# Designing a minibinder against universal stress protein UspA

The target is universal stress protein UspA from the Terrabacteria group.

Target sequence: MPGIVVGIDGSPNSERALDWAMRQGAALHVPVTVITVHEVAKSYWGHIPVIGPADRPLLDNLHQAAEEMTQKVASRMGNAQPASVSIRAVDGFVVKELVDASQDADMVVVGARGGSGFARLLMGSVSSEVVQHSACPVVIVPHKR

Starting binder sequence: DDDDDRREARELAAAYQAILGDRHEVVFVGVSPDVPVLVIYDRRRSRRRRRRARRLLRALRRQ

The predicted pose of the binder on its target:
Amino acid sequence: MPGIVVGIDGSPNSERALDWAMRQGAALHVPVTVITVHEVAKSYWGHIPVIGPADRPLLDNLHQAAEEMTQKVASRMGNAQPASVSIRAVDGFVVKELVDASQDADMVVVGARGGSGFARLLMGSVSSEVVQHSACPVVIVPHKR
Amino acid sequence: DDDDDRREARELAAAYQAILGDRHEVVFVGVSPDVPVLVIYDRRRSRRRRRRARRLLRALRRQ
Repeated sequence: MPGIVVGIDGSPNSERALDWAMRQGAALHVPVTVITVHEVAKSYWGHIPVIGPADRPLLDNLHQAAEEMTQKVASRMGNAQPASVSIRAVDGFVVKELVDASQDADMVVVGARGGSGFARLLMGSVSSEVVQHSACPVVIVPHKR
Repeated sequence: DDDDDRREARELAAAYQAILGDRHEVVFVGVSPDVPVLVIYDRRRSRRRRRRARRLLRALRRQ
């Protein structure tokens, strides 16, 4: 099996998704790729939009934060670990990066927003777009209230 | 409480299924002691991808 892709943004919901993905990676003996995306900021000169590249130290900080969260989760799992764990901090658009990664994955894992019965709120814009375009199954990890 | 978590997850699955219509299949997977999750895949893209989705679901349920 080619493995699991999980998207995180540092939120508690994304940590729950990471925990689930890591435990499944261990149980299935497959690789886990952790992706965190710095979205390209738009700025304007008058009405003309300007898109610039991410600051390199910012991507290194995001990579370190994703690594620390992943190590935190792994420390709770004892000796049962995925076949491998890769951390990717990338510059781009979060939906595009997850959909691109779905081409070579068994599943893409994302967290859901908490539910109170209003279905549109349960499918945040990222999870909705990923579900519609993913090349592989998408696993939604519900928010714990 | 595990029973409350399972009930919420089934309600979420029904809500997701209603929004996505019949193009996607929303499958609730309750794996104790882990949190229940939803597995969502496009049932109309290709037979190869659908077979891979069903193989994944079987693997998750055997745990």

All structures and binding effects here are model predictions, and experiments might show something different.

1. How does L20F+V37Y+L56Y compare with the starting design? It scores far below it and is dropped. The original side chains rest against hydrophobic target residues: L20 against M123 and V131, V37 against W20, V139 and V141, and L56 against M107 and P137. Three aromatic rings may overcrowd these sites, but the candidate cannot be placed reliably on the target.

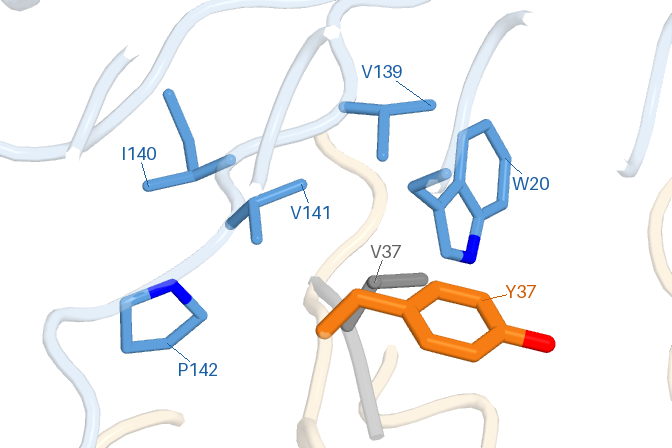
V37Y near target W20 and V139 to P142, with the old side chain gray, the new one orange and target residues blue. The close-ups each come from a single predicted structure, whose polar contacts are dashed; only those that persist from model to model count as bonds in the text.

2. What does D34H+L38Y do to the starting design? Predicted binding is about level, so neither mutation is kept. Binder Y38 retains the backbone hydrogen bond to target I140 and reaches P142, while H34 finds no lasting partner. Binder L12 loses target P142 and I19 trades M123 for L122, so gains and losses may cancel.

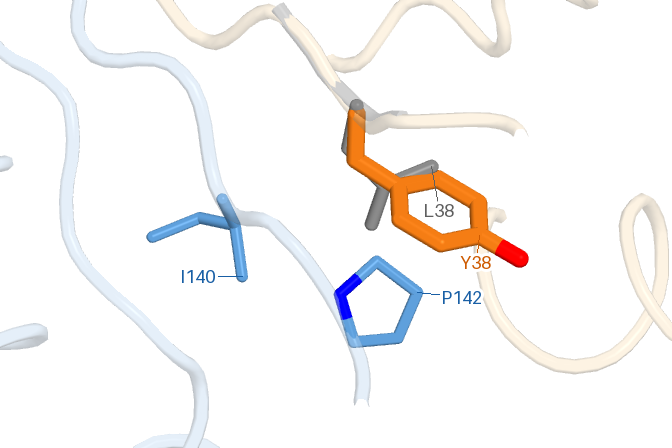
L38Y beside target I140 and P142.

3. What follows from Y16F+A59L? This candidate is expected to be a stronger binder and becomes the best design so far. In the binder's first helix, F16 keeps target M123 and I140 and adds S127, S128 and V131. In its second helix, L59 settles against target L28, which alanine only grazes. Fuller hydrophobic packing is a plausible reason, though neither mutation is tested alone.

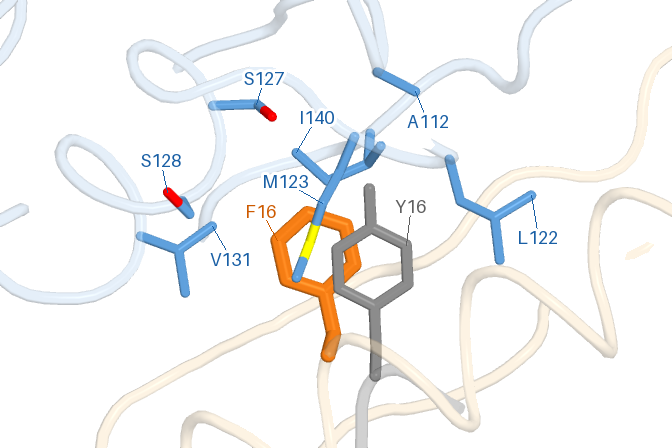
Y16F among target M123, S127, S128, V131 and I140.

4. How does P36M+L60Q fare? The modelled interface deteriorates sharply, and both mutations are discarded. Binder loop residue M36, like the proline, hardly reaches target P142. Binder Q60 stays against target W20 and Q24 and hydrogen-bonds to W20, but the binder shifts and its F16 loses target S127 and S128. A polar amide may seat this helix less well than leucine.

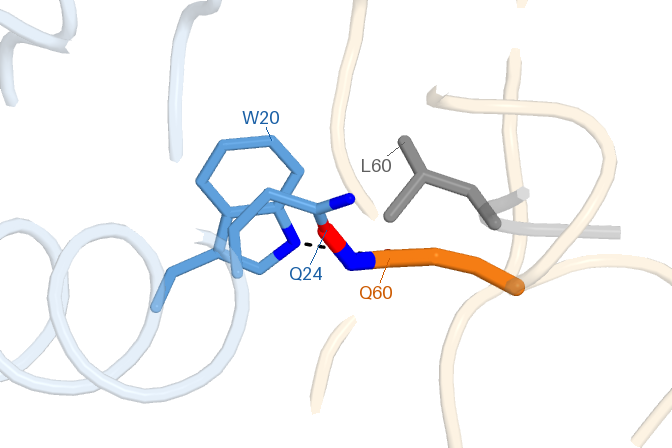
L60Q near target W20 and Q24, with the old binder laid onto the new pose.

5. Where does L12F+L56F stand? It is a much poorer predicted binder and is set aside. Binder L12 normally nestles among target A112, L122 and P142, and L56 covers M107 and P137. Rigid rings may fit these sites badly, but there is no trustworthy model of the complex to show it.

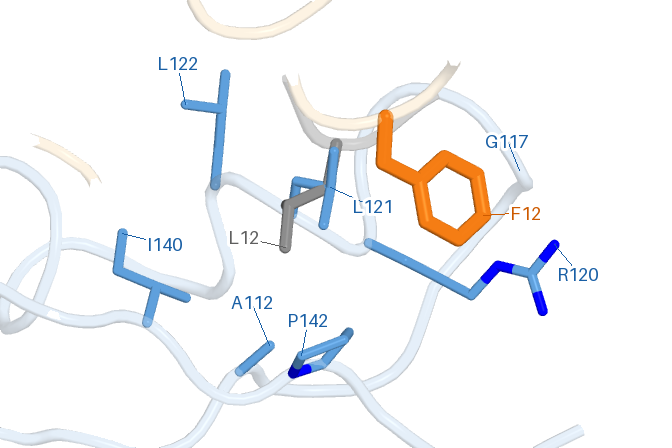
L12F amid target residues including A112, L122, I140 and P142.

6. What is the effect of E11K+L20K? The candidate scores below the best design so far and is not kept. Binder K11 puts a positive charge near target R145, where glutamate offered a complementary one. Binder K20 still touches target V131 and gains hydrogen bonds to S128 and Q132, while F16 loses S128. Repulsion and the cost of partly burying lysine may outweigh the new bonds.

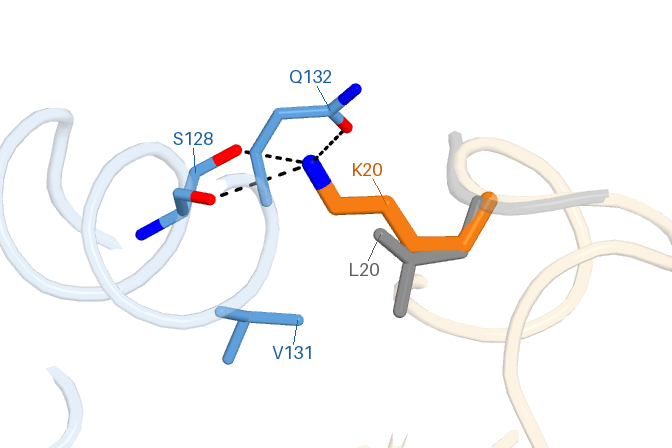
L20K beside target S128, V131 and Q132.

7. What comes of R52K+A53G+L56Y, all in the second helix? A weaker binder is expected, and the candidate is dropped. Binder K52 preserves the salt bridge to target D106. Binder Y56 leaves target P137, keeps M107, meets L28 and hydrogen-bonds to Q24. The lost proline contact may matter, as may glycine's tendency to loosen a helix.

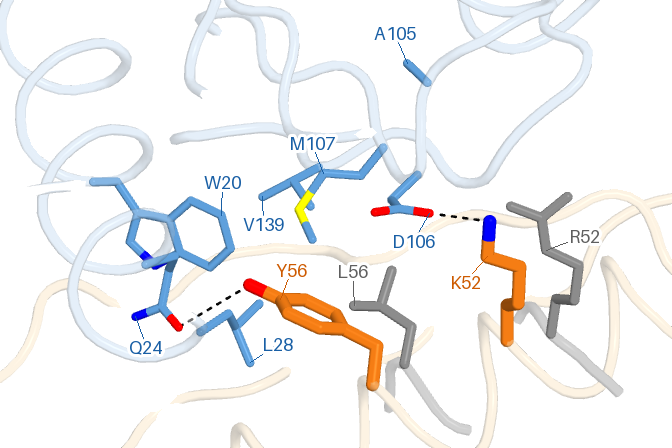
L56Y and R52K near target W20, Q24, L28, D106 and M107.

8. How does the design respond to L12F+L56Y? It scores far below the best design so far, so both leucines stay. Their contacts with target A112, L122 and P142, and with M107 and P137, cannot be compared with new ones because the candidate's placement is uncertain. As in candidate 5, bulk is a suspect, but either position could be responsible.

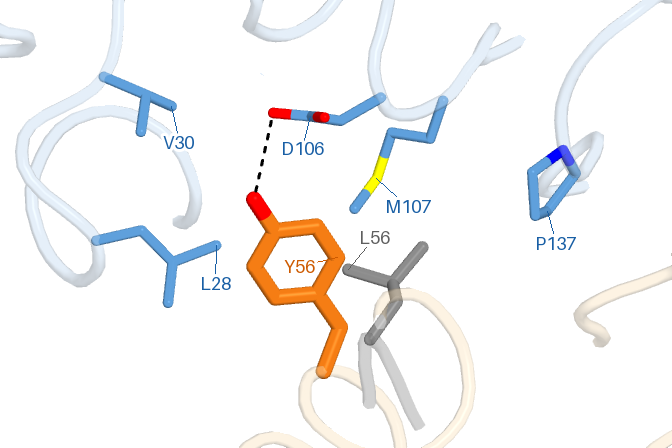
L56Y near target L28, V30, D106, M107 and P137.

9. What happens with L12M+V37R? The result is a far poorer predicted binder and is rejected. Binder M12 keeps target P142 but loses A112 and L122. On the binder's second strand, R37 holds target W20 while giving up V139 and V141. Compact valine probably suits this hydrophobic patch better than a long, charged side chain.

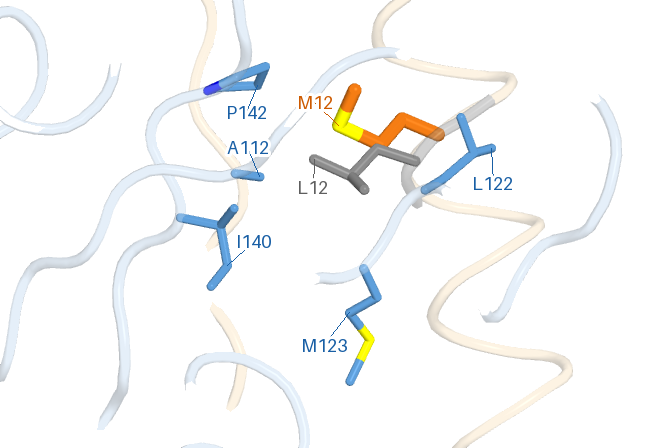
L12M among target A112, L122, M123, I140 and P142.

10. How does I40L+L59H turn out? The modelled interface deteriorates greatly, and neither mutation is retained. Binder L40 keeps target V131 and the backbone bond to V138, adding I140, while H59 keeps L28 and hydrogen-bonds to Q24. These local contacts do not explain the drop. Losses elsewhere might: binder L12, F16 and L60 part from target L122, V131 and Q24, respectively.

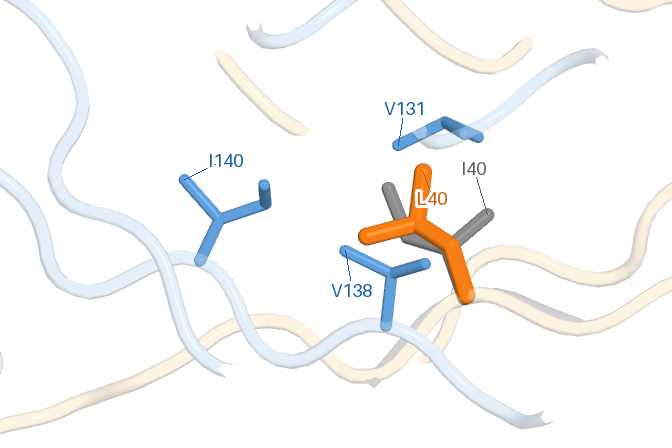
I40L beside target V131, V138 and I140.

11. What does D5Y+A15F+L56N bring? It is expected to be a weaker binder and is passed over. Binder Y5 gains target R16 and P142 to K144, but binder positions 15, 16 and 19 all lose target M123. Binder N56 exchanges target M107 and P137 for L28. New contacts at the helix tip apparently fail to repay the lost hydrophobic packing.

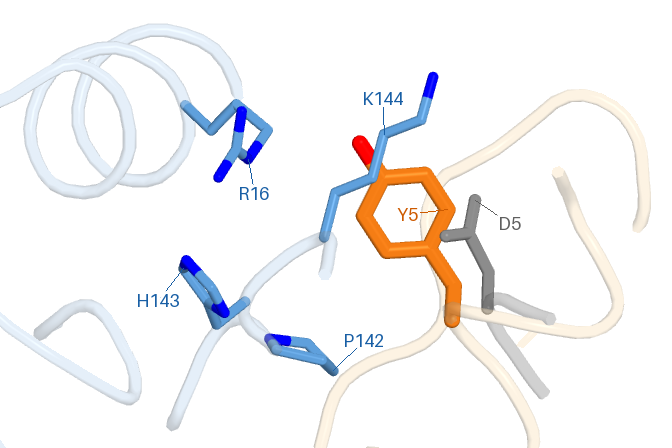
D5Y near target R16, P142, H143 and K144.

12. How does A9V+I19R compare? It scores above the best design so far and takes its place. In the first helix, V9 makes firm contact with target P142, which alanine scarcely reaches. Binder R19 gives up packing against target M123 and lies loosely near S128, E129 and Q132. Valine may fill a gap and arginine may suit these polar neighbours, but their shares cannot be separated.

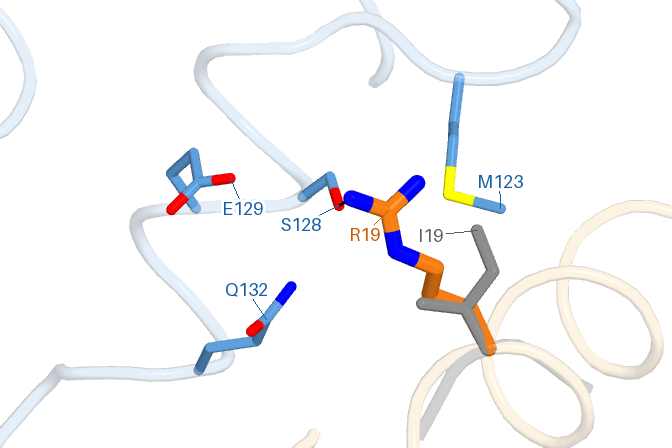
I19R near target M123, S128, E129 and Q132.

13. What results from P36V+I40L? A much weaker binder is predicted, and the pair is discarded. Binder V36 takes over V37's site on target W20, V139 and V141, and V37 now makes the backbone bond to I140. Binder L40 loses target V131 and the bond to V138. The strand appears to slip by one residue, which probably disrupts its pairing with the target.

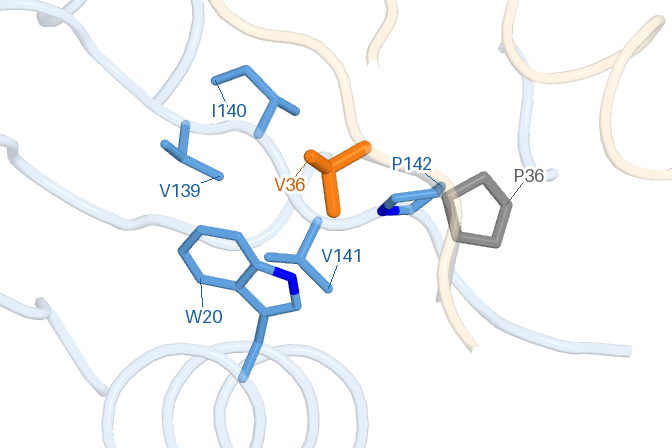
P36V near target W20 and V139 to P142.

14. Where does R52Y+L56H land? It is a poorer predicted binder and is not carried forward. Uncharged Y52 cannot make the binder's salt bridge to target D106, and H56 moves from target M107 and P137 to L28. The second helix thus loses both an ionic and a hydrophobic contact, and either could account for the decline.

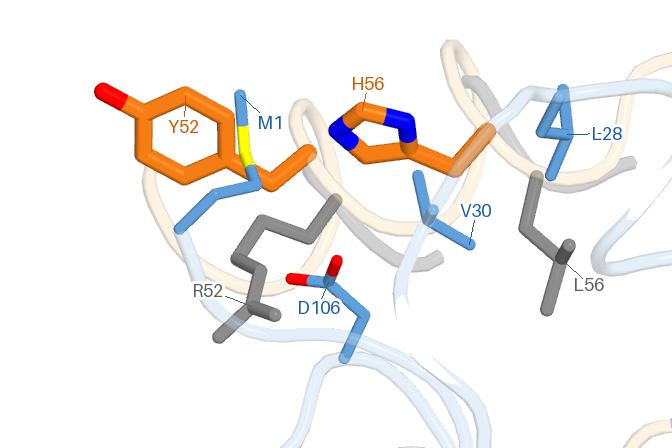
L56H and R52Y near target M1, L28, V30 and D106, with the old binder laid onto the new pose.

15. What is the outcome of F16Y+L20F+I40V? The modelled interface improves, making this the best design so far. Binder Y16 keeps target M123, V131 and I140 and hydrogen-bonds to S127 and the S128 backbone, bonds the starting tyrosine lacks. Binder F20 adds target S128 to V131 and Q132, while V40 preserves isoleucine's contacts. Since candidate 3 improves with the opposite change at 16, tyrosine's value may depend on its neighbours.

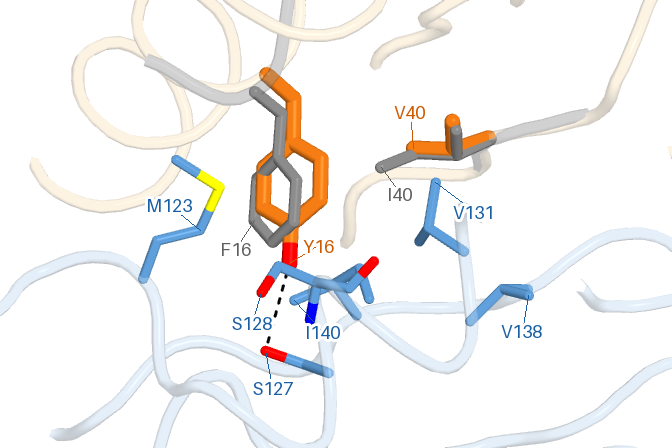
F16Y and I40V among target M123, S127, S128, V131, V138 and I140.

16. How does A14E+Y41A+R45G perform? It scores far below the best design so far and is dropped. Binder position 14 has no stable target partner either way. Binder A41 still meets target P137, with a much smaller side chain, and G45 loses arginine's hydrogen bonds to the backbone of target H133 and S134. Thinner packing or a floppier loop could contribute.

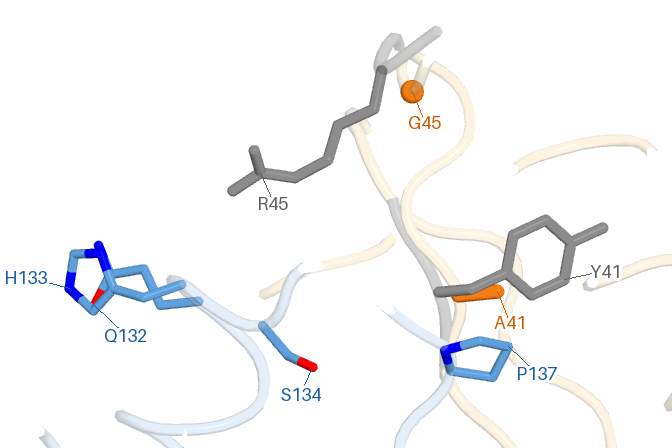
R45G and Y41A near target Q132, H133, S134 and P137.

17. What do the loop mutations V35T+R45A do? Predicted binding is essentially unchanged, and they are not adopted. Binder T35 keeps target P142 but loses R16, and A45 forfeits the bonds to H133 and S134. Those bonds therefore seem dispensable, which suggests that their loss alone does not explain candidate 16.

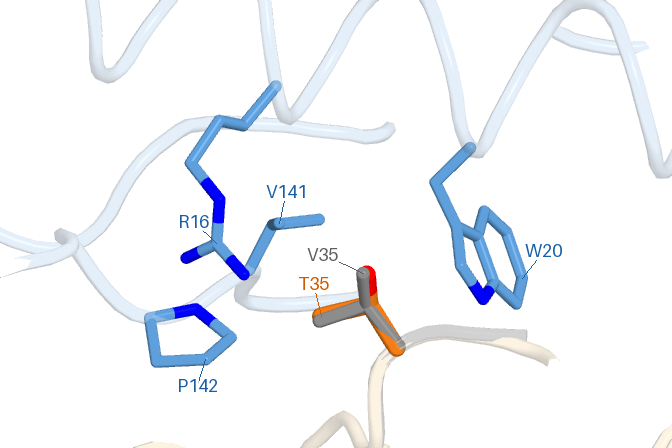
V35T near target R16, W20, V141 and P142.

18. How does R19I+F20L+V40I, restoring three starting residues, fare? It is expected to be a weaker binder, so R19, F20 and V40 remain. Binder I19 regains target M123 at the price of a hydrogen bond to S128, L20 also loses S128, and I40 matches valine's contacts. The salt bridge from binder D5 to target R16 disappears too. Contact around target S128 may be valuable, though no mutation is isolated.

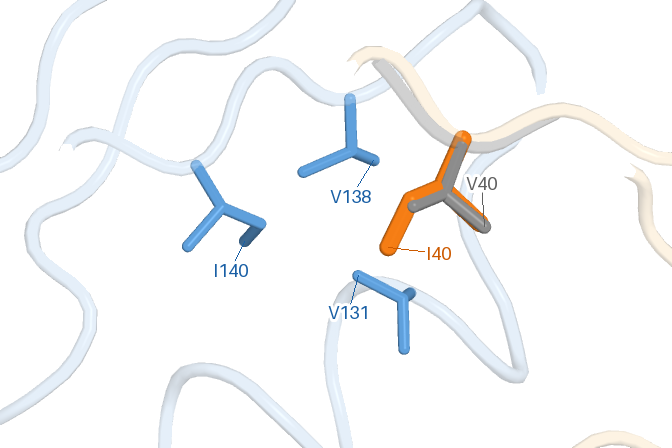
V40I beside target V131, V138 and I140.

19. What follows from E8D+Y41M? The modelled interface deteriorates, and neither mutation is kept. The shorter binder D8 maintains the salt bridge to target R145 but no longer reaches P142, while M41 still touches P137. Binder D5 again loses target R16. Glutamate's reach or tyrosine's broad ring may be what is missed.

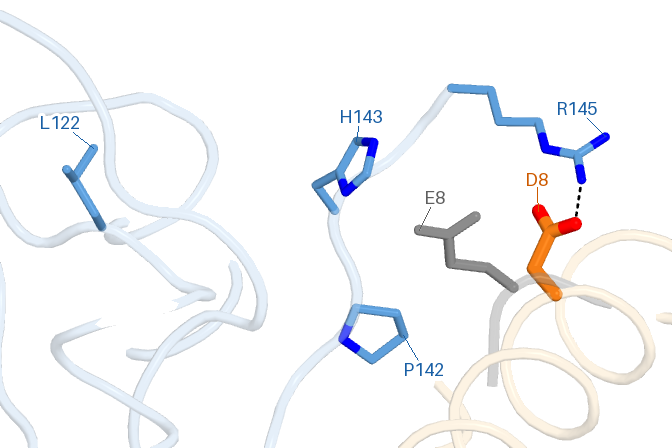
E8D near target L122, P142, H143 and R145.

The best design overall is candidate 15, a far better predicted binder than the start. It carries A9V+I19R+L20F+I40V+A59L, with position 16 back at tyrosine.

Its sequence: DDDDDRREVRELAAAYQARFGDRHEVVFVGVSPDVPVLVVYDRRRSRRRRRRARRLLRLLRRQ

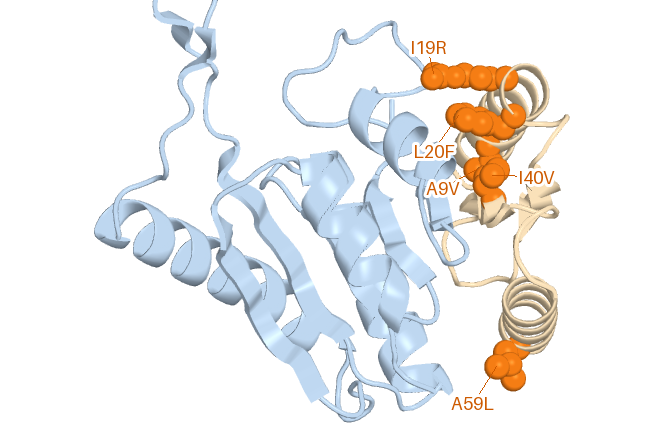
The whole final complex, with the target pale blue, the binder pale orange and side chains that differ from the start as orange spheres.

Against UspA, the predictions favor a binder strand whose positions 38 and 40 pair through the backbone with target I140 and V138. Compact valines suit binder 37 and 40, against target W20, V139 and V141 and against V131, respectively, while binder Y41 covers target P137.

In the first helix, they favor valine at 9 against target P142, leucine at 12 against A112 and L122, and aromatic rings at 16 and 20 around S128 and V131, with arginine at 19 alongside. In the second, leucines at 56, 59 and 60 cover target M107, P137, L28 and W20. Complementary charges complete the interface: binder D5 meets target R16, E8 and E11 meet R145, and R52 meets D106.

Because mutations always come in groups, what to avoid is inferred. Poorer predicted binders replace the binder's L12, P36, V37, Y41 or L56, put leucine at 40, bring polar side chains to 20, 59 or 60, or set a positive charge beside target R145. New hydrogen bonds appear to help most when hydrophobic packing and strand pairing stay intact.